Q: The target is a CFEM domain-containing protein from Penicillium: MKLSMLLPLTALLSFAAADFPDEDLSQCLIKCLSMGAGVAGCSSYVDTACTCHTEAFKDTVGTCLKKSCIQEDIDTAAQLHKRVCGADQ

The starting minibinder is: SLARLKMYMRTYKEFEKGLSKEDFDEFKRQLEATLNKIVSEGKSEAEAEMMLDKLFIKYVIKVKANN

A: Every structure and binding outcome here is a computed prediction, not a measurement.

Q: Do the binder swaps Lys54→Glu and Ile57→Ser reduce its affinity for the target?

A: Yes, predicted affinity falls sharply, and no reliable bound structure emerges. In the starting design, Lys54 rests against target Ile30, and Ile57 against target Leu25, Tyr45 and Val46. A small, polar serine probably suits that greasy patch poorly, though either helix 3 swap could be responsible.

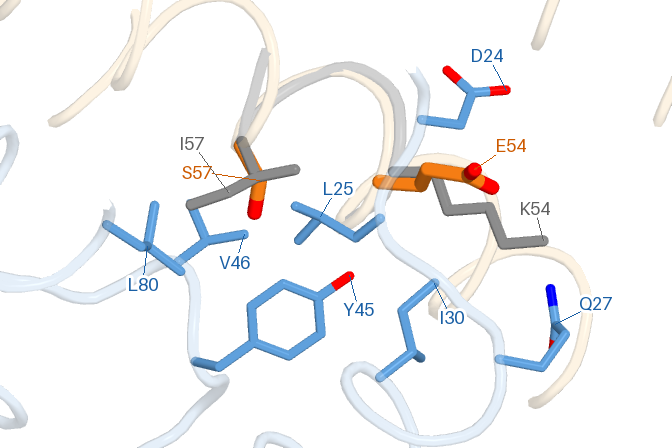
Ile57→Ser and Lys54→Glu are overlaid on the earlier pose near target Leu25, Ile30, Tyr45 and Val46, with old side chains gray, new ones orange and target residues blue. Here and below, any dashes link polar atoms that lie close in one sampled model; the text goes by what most predictions agree on, which may be fewer bonds.

Q: True or false: Ala3→Leu with Asp53→His makes a weaker binder.

A: True, it is predicted to be far weaker, with no dependable pose. Binder Ala3 only grazes target Ser43, whereas Asp53 hydrogen-bonds to target Ser44 and lies against Tyr45 and Val46. A bulkier histidine may spoil that fit.

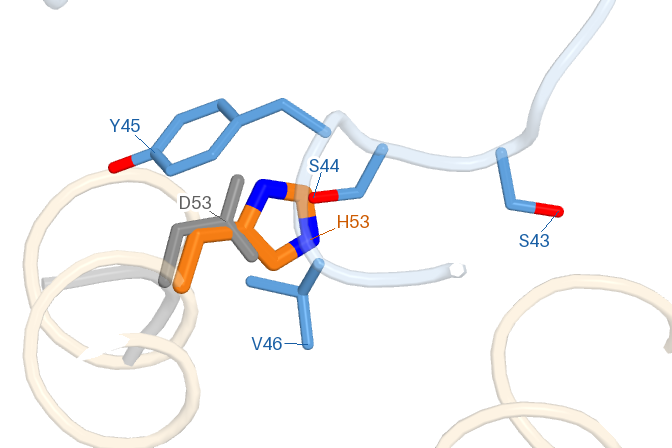
Asp53→His is overlaid on the earlier pose near target Ser44, Tyr45 and Val46.

Q: Does Lys43→Ala with Lys58→Arg improve binding?

A: Yes, predicted binding improves, making this mutant the current lead. Binder position 43, in a loop, makes no lasting contact. On helix 3, Lys58 brushes target Asp24, while arginine brushes target Phe20 and Asp22. Its broad charged group may suit this acidic loop, but such faint contacts explain little.

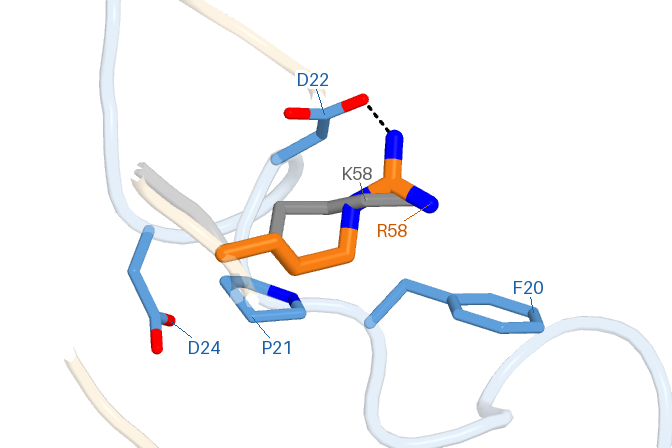
Lys58→Arg appears beside target Phe20, Pro21, Asp22 and Asp24.

Q: Do Arg10→Lys, Gln30→Glu and Arg58→Lys reduce affinity?

A: Yes, they reduce the computed affinity. Binder position 10, on helix 1, loses its salt bridge to target Asp47, and 58 loses its light contacts, while 30 stays out of the interface. Lysine keeps the charge but may lack arginine's reach at either site.

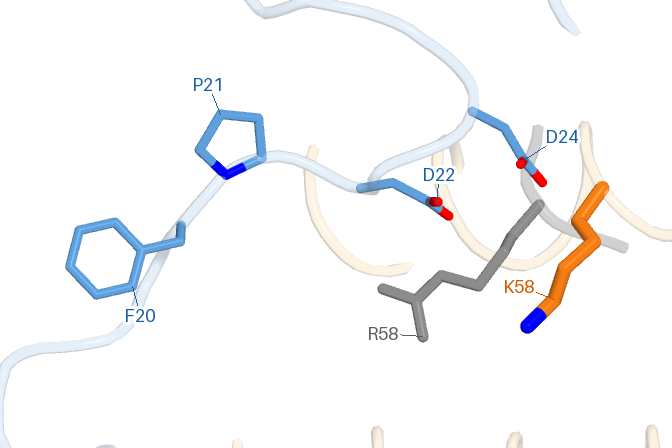
Arg58→Lys appears beside target Phe20, Asp22 and Asp24.

Q: Relative to the current lead, would Arg4→Ile with Lys64→Trp raise or lower binding?

A: Lower it greatly, by prediction, leaving no trustworthy pose. Binder Arg4 hydrogen-bonds to the backbone of target Ser43, which isoleucine's side chain cannot do. Binder Lys64 leans on target Val84, where tryptophan may be too bulky.

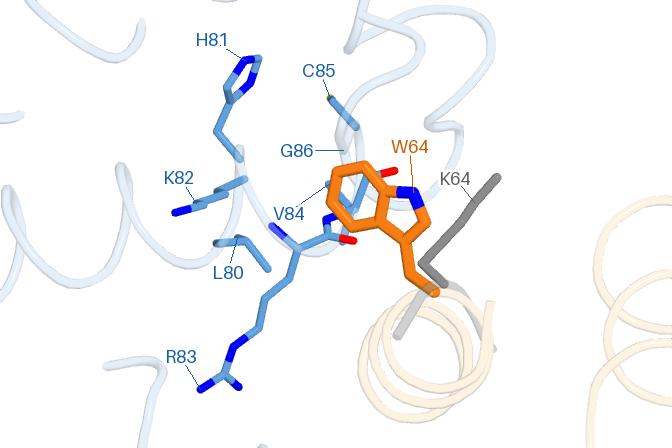
Lys64→Trp is overlaid on the earlier pose near target Arg83 and Val84.

Q: Is Ala3→Lys with Val60→Ile an upgrade?

A: No, it's a predicted sideways move, so neither swap is kept. Binder position 3 still grazes target Ser43. The larger Ile60 keeps target Val84 and reaches Val46, but binder Phe56 loses its own contact with Val46, perhaps cancelling the gain.

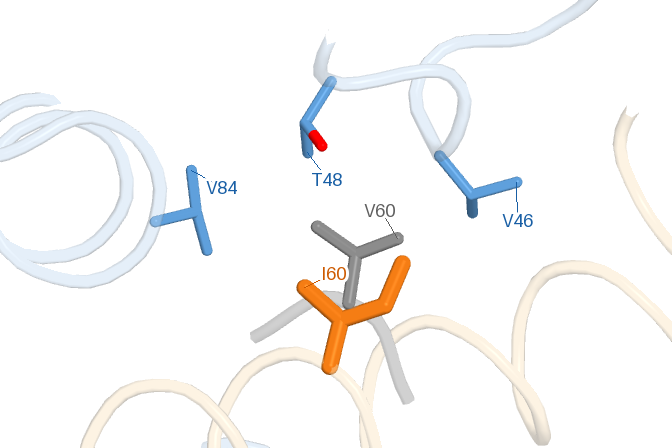
Val60→Ile appears with target Val46, Thr48 and Val84.

Q: Does Ile57→Phe with Arg58→Lys reduce affinity?

A: No, modelled affinity seems steady, and the current lead stays. Binder Phe57 keeps target Leu25, Tyr45 and Val46 and adds Leu80 and Val84, while Lys58 settles against target Asp22. The ring's wider coverage might be offset by losing arginine.

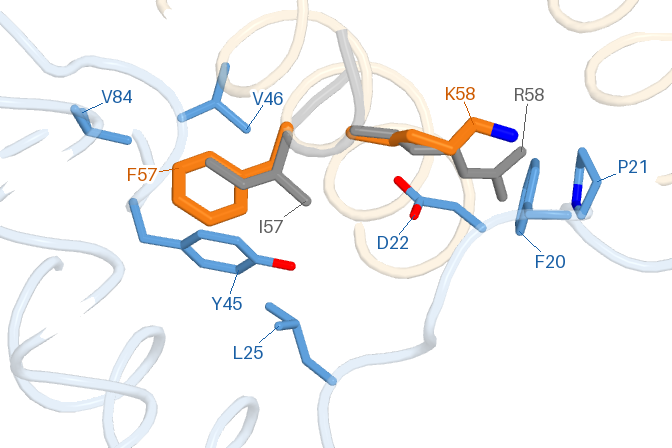
Ile57→Phe and Arg58→Lys appear near target Asp22, Leu25 and Tyr45, with the old binder overlaid on the new pose.

Q: True or false: Lys64→Arg with Ala65→Pro weakens the binder.

A: True, it is predicted to weaken. Binder Lys64 sits against target Val84, but arginine only skims Val84 and neighboring Arg83. Binder position 65 grazes target Arg83 either way, though proline may distort the end of helix 3.

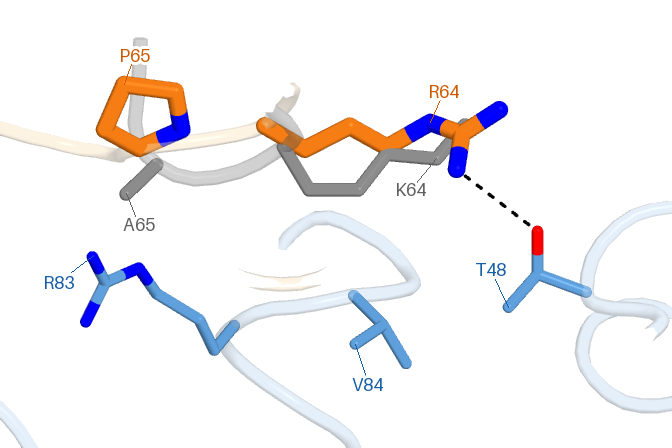
Lys64→Arg and Ala65→Pro appear beside target Arg83 and Val84.

Q: Do Ala3→Gly, Arg10→Gln and Asp53→Lys improve binding?

A: No, predicted binding is much worse, and the mutant cannot be placed reliably. Glutamine cannot form Arg10's salt bridge to target Asp47, and lysine reverses the charge where Asp53 bonds to target Ser44. Glycine may also loosen binder helix 1, so no single cause stands out.

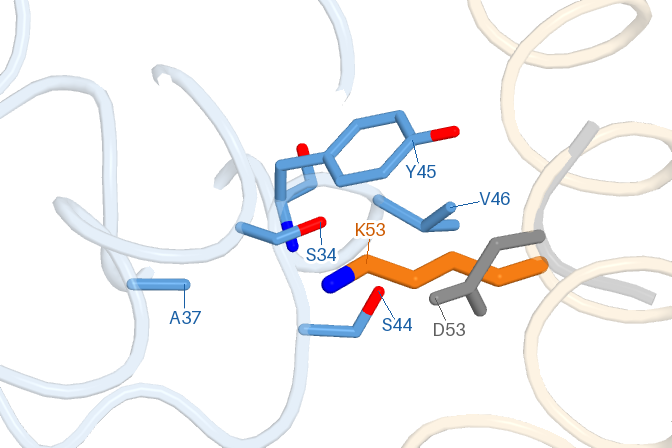
Asp53→Lys is overlaid on the earlier pose near target Ser44, Tyr45 and Val46.

Q: Does Val60→Phe with Ile61→Leu reduce affinity?

A: Yes, it reduces predicted affinity greatly, with no convincing pose. Binder Val60 and Ile61 meet target Val84 and Leu80, respectively. Both replacements are still hydrophobic, which suggests that size and shape matter against this target helix.

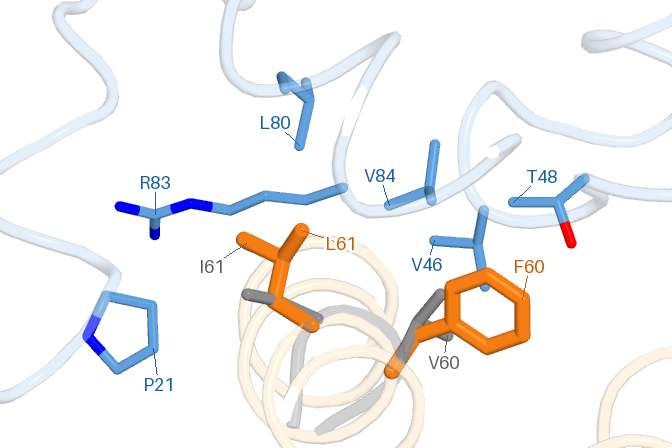
Ile61→Leu and Val60→Phe are overlaid on the earlier pose near target Leu80 and Val84.

Q: Would Ile57→Val with Arg58→Asp be expected to raise or lower binding?

A: Lower it, most likely by a lot, and the predicted pose becomes uncertain. Valine offers less surface than Ile57 to target Leu25, Tyr45 and Val46. Aspartate puts a negative charge where Arg58 brushes target Asp22, probably causing repulsion.

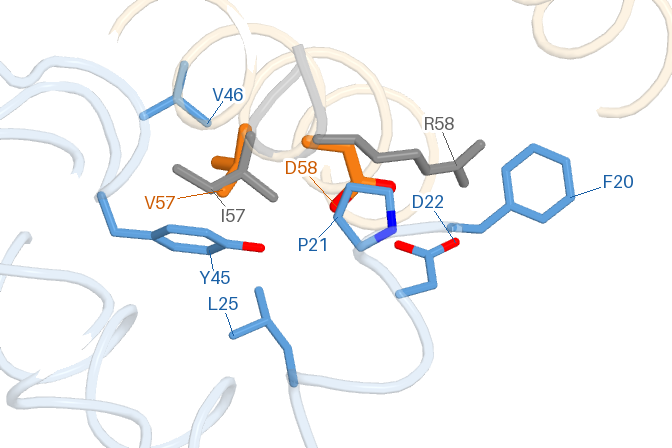
Ile57→Val and Arg58→Asp are overlaid on the earlier pose near target Asp22, Leu25 and Tyr45.

Q: Is Ala3→Asn with Lys6→Leu an upgrade?

A: Yes, it's a predicted upgrade and becomes the current lead. The contacts don't explain why: on binder helix 1, position 3 still just grazes target Ser43, and 6 has no lasting contact before or after.

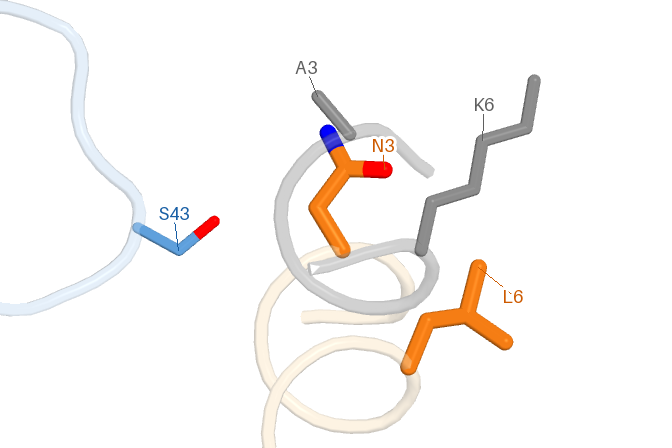
Ala3→Asn and Lys6→Leu appear with target Ser43.

Q: Do Lys17→Glu, Glu32→Lys and Ile57→Phe reduce affinity?

A: No, computed affinity seems to increase, and all three join the current lead. Ile57 here touches target Tyr45, Val46 and Leu80, and phenylalanine adds Leu25 and Val84. The ring plausibly fills this hydrophobic patch better, now with binder Arg58 retained. The two charge reversals make no stable target contact but could also contribute.

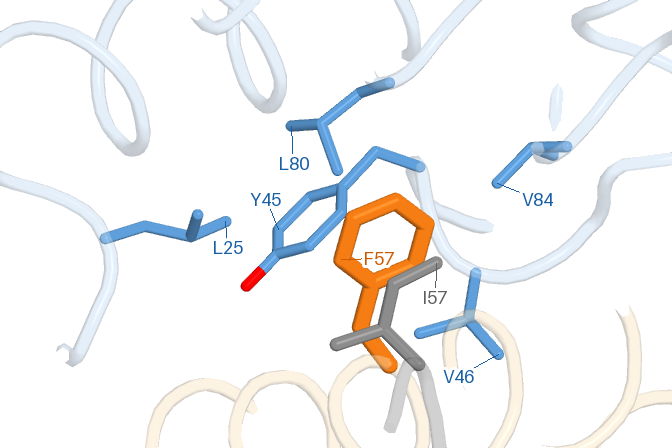
Ile57→Phe appears among target Leu25, Tyr45, Val46, Leu80 and Val84.

Q: True or false: Asp25→Ala with Lys54→Ile makes a weaker binder.

A: False; predicted binding barely shifts, and the current lead stays. Binder position 25, on helix 2, is outside the interface. Isoleucine meets target Ile30 as Lys54 does, suggesting that this contact uses lysine's hydrocarbon stem more than its charge.

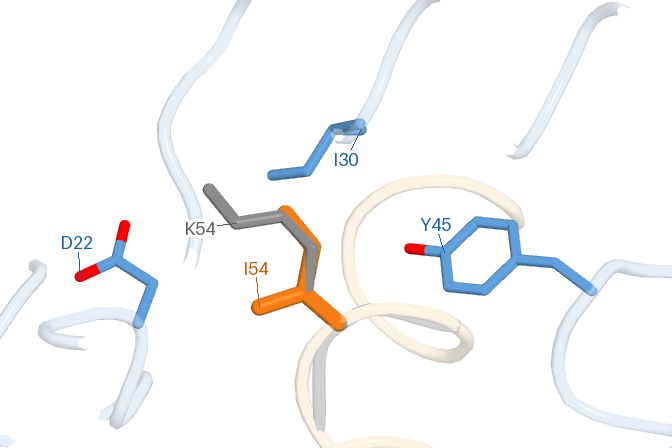
Lys54→Ile appears near target Ile30 and Tyr45, with the old binder overlaid on the new pose.

Q: Does Ala46→Gln with Lys54→Ile improve binding?

A: No, it's predicted to be roughly neutral and isn't kept. Binder position 46 doesn't engage the target with either side chain, and 54 again holds its contact with target Ile30.

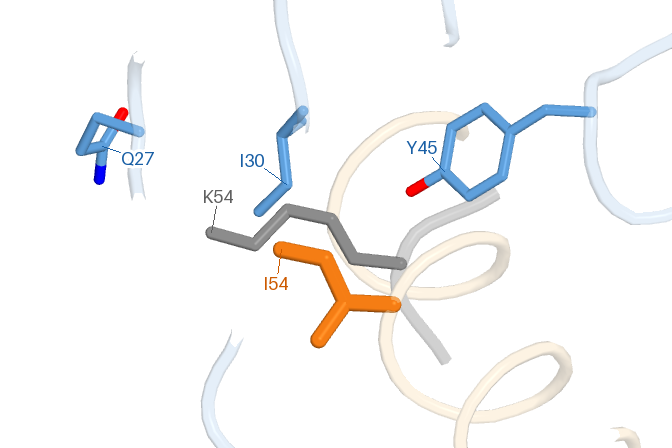
Lys54→Ile appears with target Gln27, Ile30 and Tyr45.

Q: Do Met9→Lys, Arg10→Lys and Lys54→Ile reduce affinity?

A: No, they leave predicted affinity about as is, and none is kept. Binder position 9 makes no lasting contact, and 54 still meets target Ile30. Lys10 gives up the salt bridge to target Asp47 and merely brushes Ala49. That bridge therefore seems dispensable here, so the earlier decline involving Arg10→Lys may owe more to its accompanying swaps.

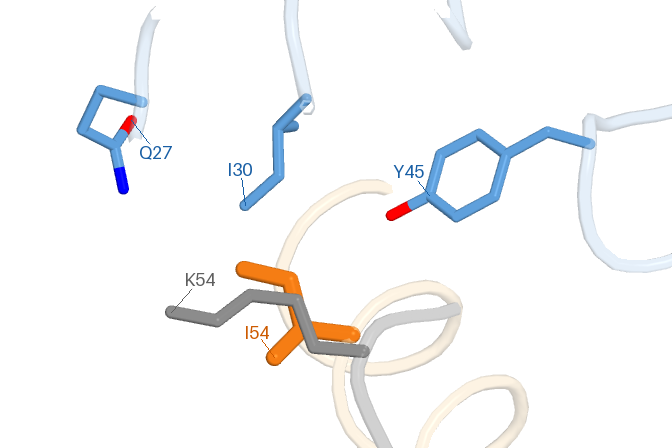
Lys54→Ile is shown beside target Gln27, Ile30 and Tyr45.

Q: Which design is best overall?

A: The one carrying Ala3→Asn, Lys6→Leu, Lys17→Glu, Glu32→Lys, Lys43→Ala, Ile57→Phe and Lys58→Arg. It is predicted to bind far better than the start, with a confidently modelled interface: SLNRLLMYMRTYKEFEEGLSKEDFDEFKRQLKATLNKIVSEGASEAEAEMMLDKLFFRYVIKVKANN

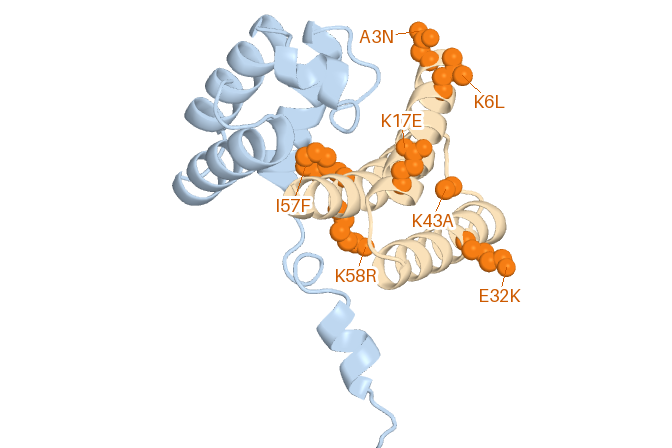
The final complex shows the target in pale blue and the binder in pale orange, with side chains that differ from the start as orange spheres.

Q: What does this target want from a binder?

A: The predictions favor a closely fitted hydrophobic face on binder helix 3. Phe57 spans target Leu25, Tyr45, Val46, Leu80 and Val84, flanked by binder Phe56 and the branched Val60 and Ile61. Binder position 54 accepts lysine or isoleucine against target Ile30, and Lys64 lies along target Arg83 and Val84.

Around that face, they favor polar partners: Asp53 for target Ser44, Arg4 for the backbone of target Ser43, and Arg58, which in the final design rests on target Pro21 and forms a salt bridge with Asp24. On helix 1, Met7 covers target Ser43, Val46 and Asp47, while Arg10's salt bridge looks less essential.

Because the swaps come in groups, individual blame is an inference. Still, the predictions argue against shrinking binder position 57, making 58 acidic, replacing Asp53 or Arg4, putting bulky rings at 60 or 64, or placing proline at 65.